# Changing a nanobody against a ribbon-helix-helix antitoxin

Our target is a ribbon-helix-helix domain protein from Bacillota, the antitoxin component of a toxin-antitoxin system.

Target sequence: MMEAIYTFNGKDITMNVCLQIRAVVNIIQEQLNLSFEDAMLEFYRSETYKTLQQTENALWAESPEFITDMFFAEREGREF

Starting nanobody, numbered sequentially along the chain: EVQLVESGGGLVQAGGSLRLSCVASGITSGLLFMAWYRQPPGNERDWVATIFIELIEYADSVKGRFTVSRDNAKNTLYLQMNSLEPEDTATYYCWDIQRDIWGQGTLVTVSS

All the structures and binding effects here are model predictions, so experiments might tell a different story.

## A to Y at position 59

Our first candidate changes A to Y at position 59, in the binder's CDR2, and predicted affinity increases. The alanine only grazes target E3. The tyrosine lies against target M2 and E3 and hydrogen-bonds to the backbone of M1, while binder L55 gains contact with target Y44. The longer reach plausibly helps, and this candidate becomes the incumbent, the design we build on.

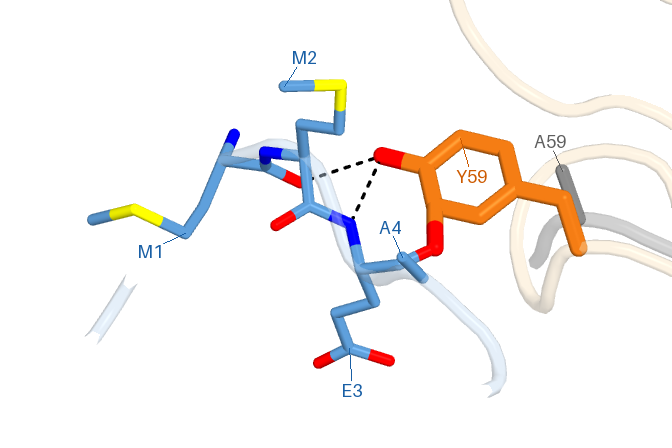
A to Y at position 59 beside target M1, M2, E3 and A4, with the old side chain gray, the new one orange and target residues blue. In every panel, a dashed line is a polar contact in that particular model; the description keeps to bonds found in a majority of the models.

## D to Y at position 100

Carrying D to Y at position 100, in CDR3, the modelled complex appears much less stable than the incumbent. The aspartate rests against target R22, whereas the tyrosine meets target L19. Losing a negative charge beside an arginine may be the cost. New contacts elsewhere, binder Y59 with target A4 and binder I97 with target R22, do not make up for it.

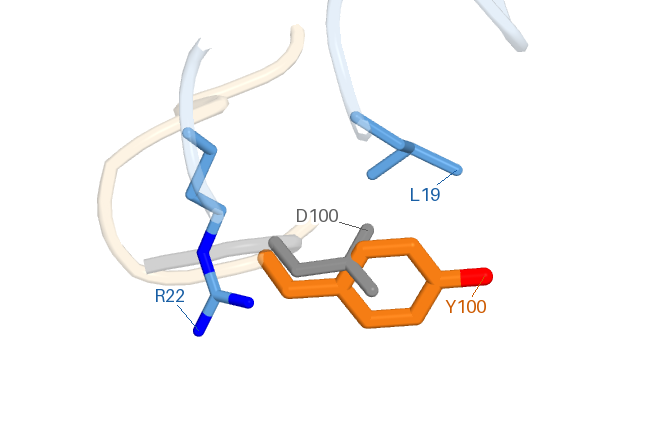
D to Y at position 100, with target L19 and R22.

## R to K at position 99

Next door in CDR3, R to K at position 99 is expected to lower affinity. Both side chains are positive, and both merely brush target R22, so the contacts do not explain the loss. We keep the arginine.

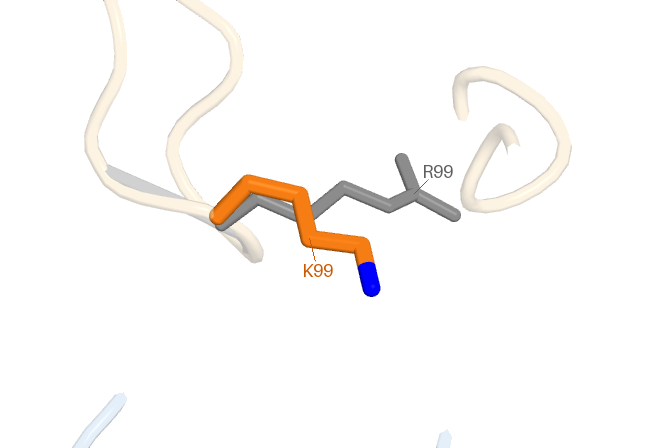
R to K at position 99, with no target residue near enough to draw.

## F to T at position 33

Judged against the incumbent, the predicted effect of F to T at position 33 is a large reduction in binding. This CDR1 phenylalanine sits against target C18, I21 and M40, a hydrophobic patch, while threonine only skims target F36. Binder F52 also trades target Y44 for C18. A small polar side chain probably cannot fill the space the ring occupies, so F33 stays.

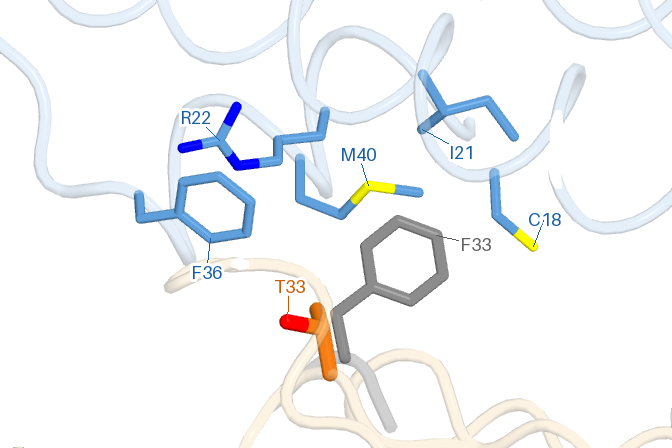
F to T at position 33, among target C18, I21, R22, F36 and M40.

## F to L at position 52

Within the binder's CDR2, changing F to L at position 52 decreases computed affinity. Phenylalanine touches target M40 and Y44, but leucine keeps only M40. Being hydrophobic seems insufficient here without the ring's broad face, and the incumbent stands.

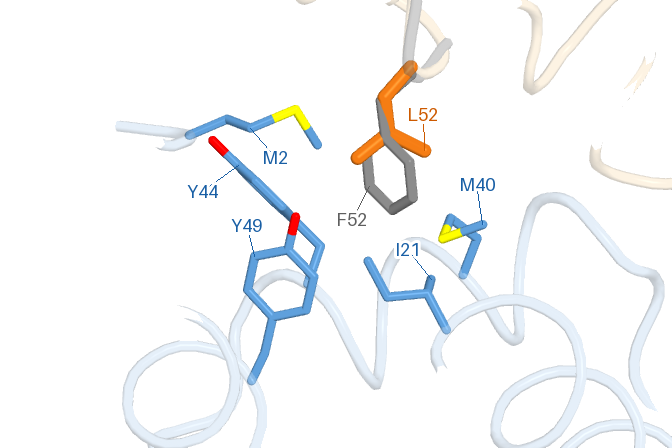
F to L at position 52, with target M2, I21, M40, Y44 and Y49.

## Q to F at position 98

With Q to F at position 98, the predicted complex looks far less stable than the incumbent. This CDR3 glutamine leans on target F36 and hydrogen-bonds through its backbone to target R22. The candidate cannot be placed reliably on the target, so we have no new contacts to read. Perhaps the rigid ring fits this part of the loop poorly. We keep Q98.

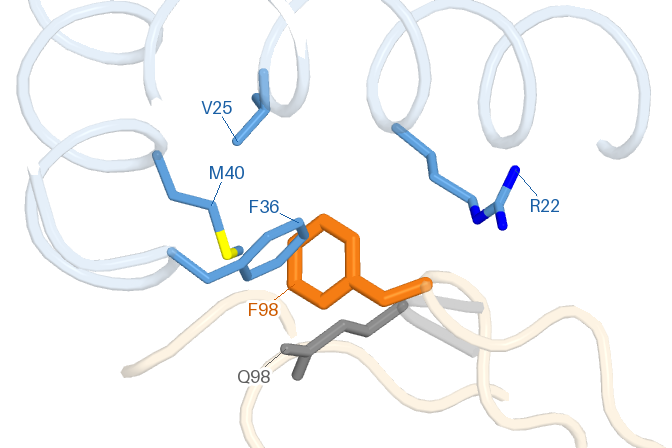
Q to F at position 98, laid onto the incumbent's pose beside target R22, V25, F36 and M40.

## L to N at position 32

L to N at position 32, in CDR1, is expected to leave affinity about where it is. Either side chain lies against target E37, and binder F33 picks up target F36. This position apparently accepts a polar residue of similar size, but with no clear gain, leucine remains.

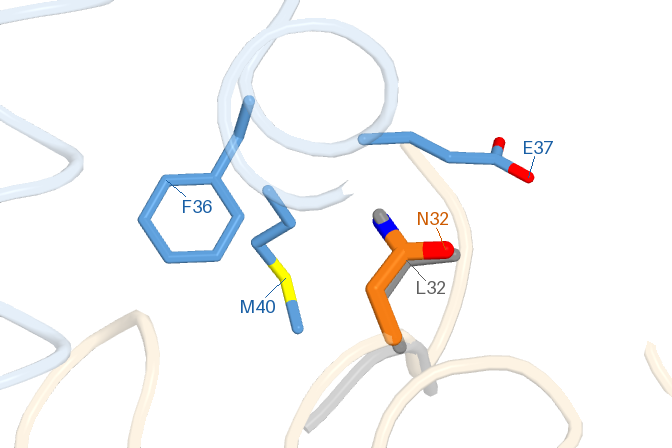
L to N at position 32, near target F36, E37 and M40.

## D to T at position 100

The computed effect of D to T at position 100 is a reduction in binding. Threonine preserves the contact with target R22, while binder F33 and I53 gain target F36 and Y44, respectively. Like tyrosine earlier, it removes the negative charge, which suggests that charge matters near R22, though this is an inference. Aspartate stays.

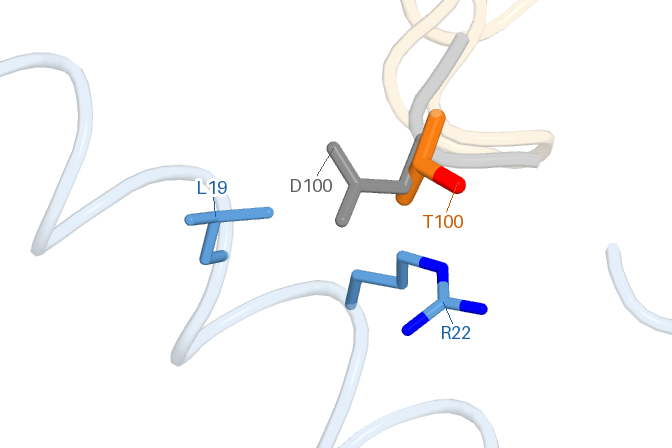
D to T at position 100, with target L19 and R22.

## F to Y at position 52

Back in CDR2, changing F to Y at position 52 increases predicted affinity. Tyrosine retains target M40 and Y44, also touches I21, and forms a hydrogen bond to the backbone of M40. The likely advantage is that it keeps the aromatic face while adding a hydroxyl that finds a partner. The new incumbent carries Y52 and Y59.

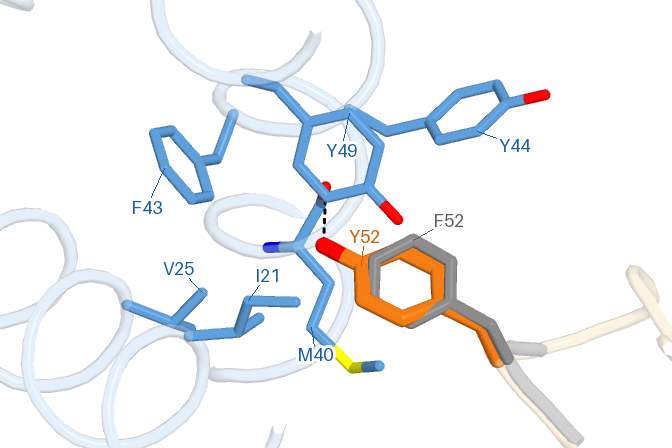
F to Y at position 52, among target I21, V25, M40, F43, Y44 and Y49.

## L to H at position 32

Carrying L to H at position 32, the modelled complex appears much less stable than the incumbent. Histidine keeps target E37 and adds F36, while binder F33 shifts from target R22 to F36 and binder D100 meets R22. But binder Y52 loses both target I21 and its hydrogen bond to M40. Since asparagine is tolerated in the earlier design, the bulkier ring is a likelier culprit than polarity. We keep leucine.

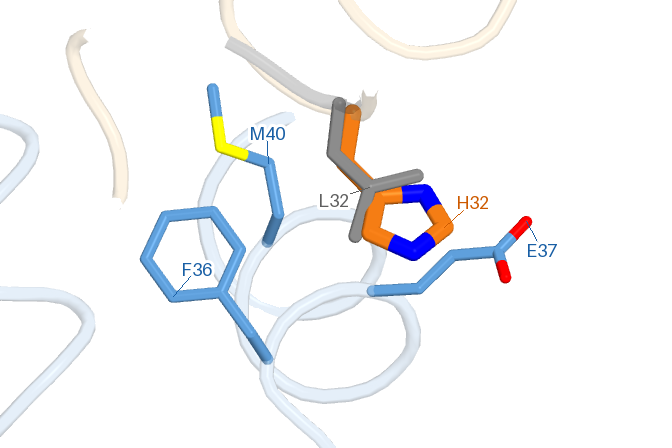
L to H at position 32, near target F36, E37 and M40.

## Y to R at position 59

Y to R at position 59 in the binder is expected to raise affinity. In the incumbent, this tyrosine touches only target E3, and arginine makes no lasting contact at all. Longer-range attraction to the acidic E3 is possible, but the contacts do not account for the gain. We carry R59 forward with Y52.

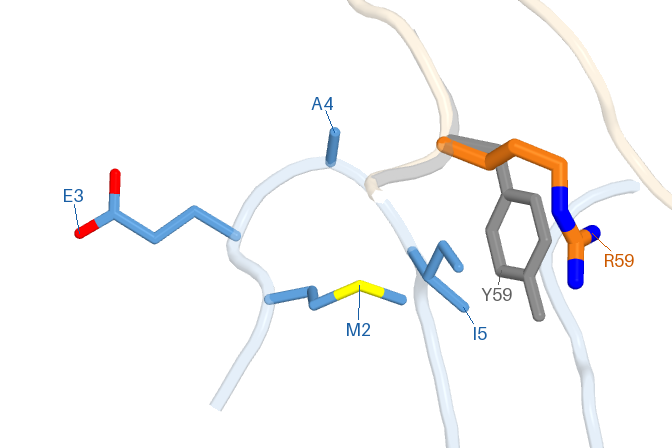
Y to R at position 59, beside target M2, E3, A4 and I5.

## I to W at position 97

Against this incumbent, the predicted effect of I to W at position 97 is a large reduction in binding. The CDR3 isoleucine fits against target C18, and its backbone hydrogen-bonds to target R22. With tryptophan, no dependable binding arrangement emerges. The site may simply lack room for an indole, and we retain I97.

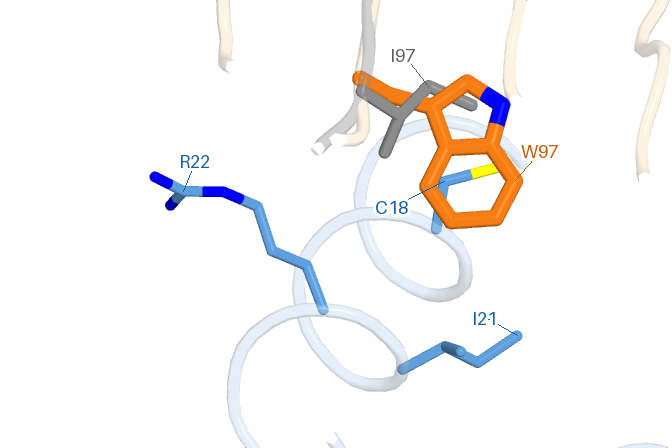
I to W at position 97, with target C18, I21 and R22.

## Y to V at position 52

Changing Y to V at position 52 decreases the binder's computed affinity. Here tyrosine spans target I21, M40, Y44 and Y49 and hydrogen-bonds to the M40 backbone. Valine reaches only Y44, which binder I53 now touches too. Together with leucine, this points to a preference for an aromatic ring, so Y52 stays.

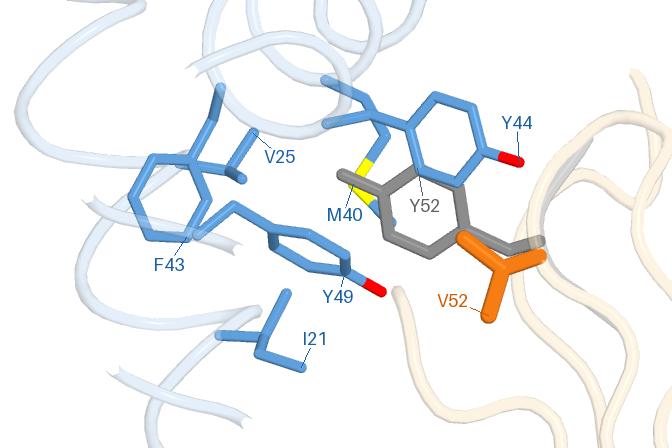
Y to V at position 52, among target I21, V25, M40, F43, Y44 and Y49.

## W to M at position 95

With W to M at position 95, in CDR3, the predicted complex looks far less stable than the incumbent. Tryptophan covers target M15, C18 and L19 along a helix, whereas the methionine candidate has no trustworthy placement. A slim, flexible chain probably cannot replace that wide, flat surface. The incumbent holds.

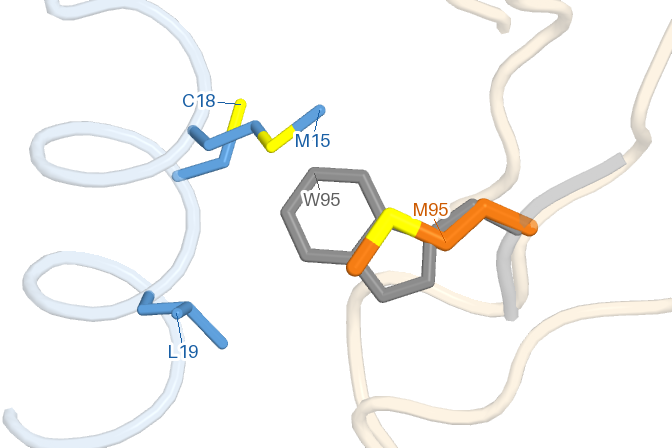
W to M at position 95, laid onto the incumbent's pose beside target M15, C18 and L19.

## E to A at position 57

E to A at position 57, in CDR2, is expected to leave affinity essentially intact. Glutamate has no persistent partner on the target, while alanine touches target M2 and E3. Added contact does not always bring a better prediction, and we keep E57.

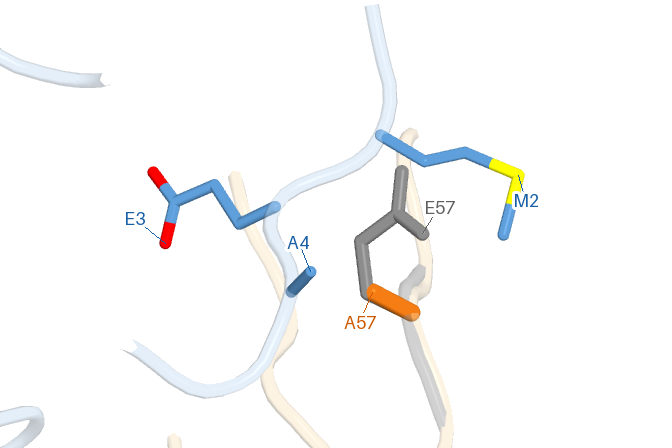
E to A at position 57, beside target M2, E3 and A4.

## W to I at position 95

The modelled effect of W to I at position 95 is a large reduction in binding. Where tryptophan lies across target M15, C18 and L19, isoleucine leaves the binder's placement uncertain. Neither a branched nor a flexible hydrophobic chain substitutes, which suggests that the indole's size and shape matter. W95 remains.

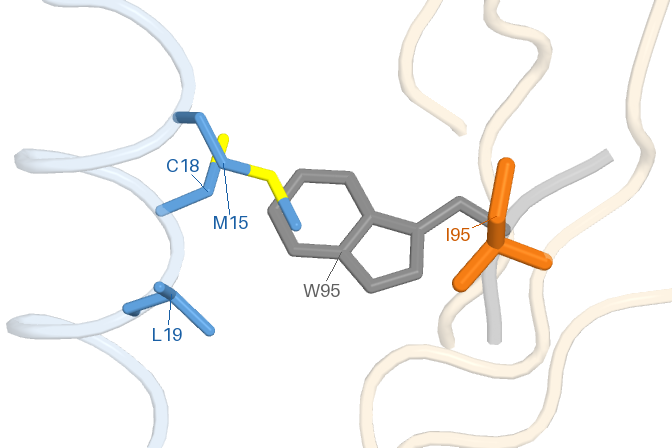
W to I at position 95, with target M15, C18 and L19.

## L to G at position 55

Within CDR2, changing L to G at position 55 sharply decreases predicted affinity. Leucine rests on target Y44, and glycine has no stable contact. Binder Y52 also loses target Y49 and its hydrogen bond to M40, while binder F33 exchanges target R22 for F36. The leucine may help seat the loop as well as cover Y44, and we keep it.

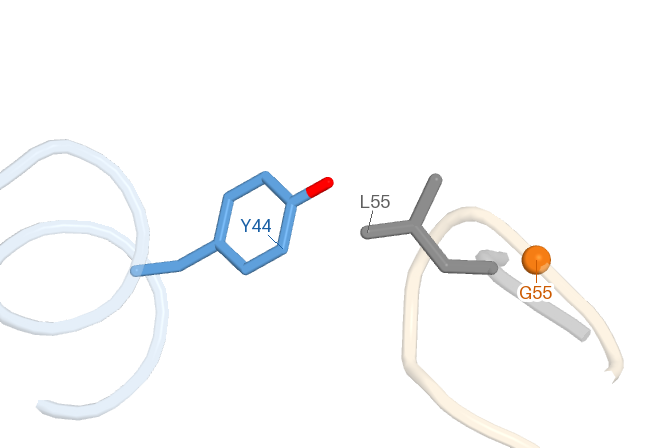
L to G at position 55, next to target Y44.

## Q to G at position 98

Carrying Q to G at position 98, the computed complex appears much less stable than the incumbent. The backbone hydrogen bond to target R22 and the packing against F36 dwindle to glancing contacts. The binder shifts, its L55 leaving target Y44 and its D100 leaving target L19. Glycine could in principle make the same backbone bond, so the glutamine side chain may hold the loop in a shape that neither glycine nor phenylalanine supports. Q98 stays.

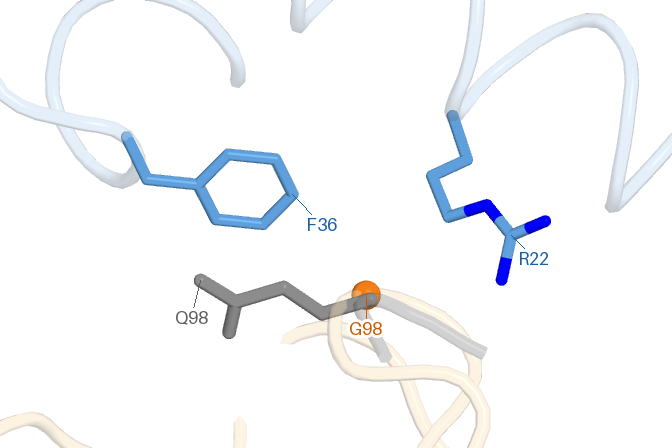
Q to G at position 98, with target R22 and F36.

## The final design: F to Y at position 52 and A to R at position 59

The best design overall carries these two changes, with position 59 reached by way of tyrosine. It is predicted to bind far better than the starting nanobody, and its interface is modelled with confidence.

Final sequence: EVQLVESGGGLVQAGGSLRLSCVASGITSGLLFMAWYRQPPGNERDWVATIYIELIEYRDSVKGRFTVSRDNAKNTLYLQMNSLEPEDTATYYCWDIQRDIWGQGTLVTVSS

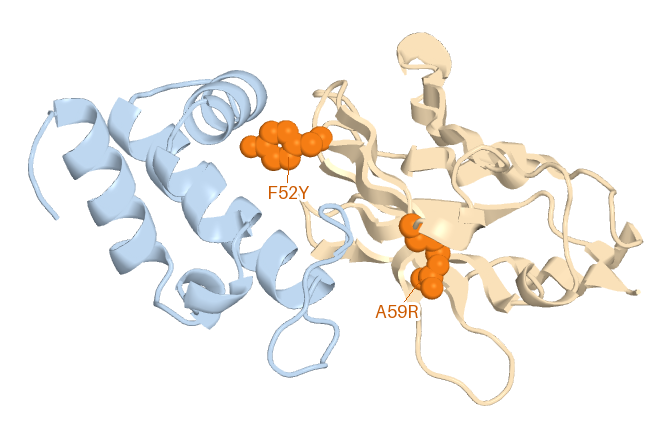
The whole final complex, with the target pale blue, the binder pale orange and the changed side chains, Y52 and R59, as orange spheres.

So what does this target want? The predictions favor large aromatic side chains on its hydrophobic helical surfaces. Binder W95 covers target M15, C18 and L19, and binder F33 covers target C18, I21, R22 and M40. At binder position 52, tyrosine does best, pairing a ring with a hydrogen bond to the target's M40 backbone.

Around those rings, the predictions favor the binder's hydrophobic L55 against target Y44, and its I97 and Q98, whose backbones bond to target R22. They prefer aspartate at position 100 and arginine at 59 and 99, although direct contacts explain neither arginine. Binder I53 and framework residues Y37, R45, W47 and W102 also touch the target, but no candidate tests them.

The predictions argue against shrinking the aromatic residues, putting glycine at 55 or 98, or introducing rings at 32, 97, 98 or 100. They also suggest judging each change across the whole interface, because a residue can gain a contact while another loses its own.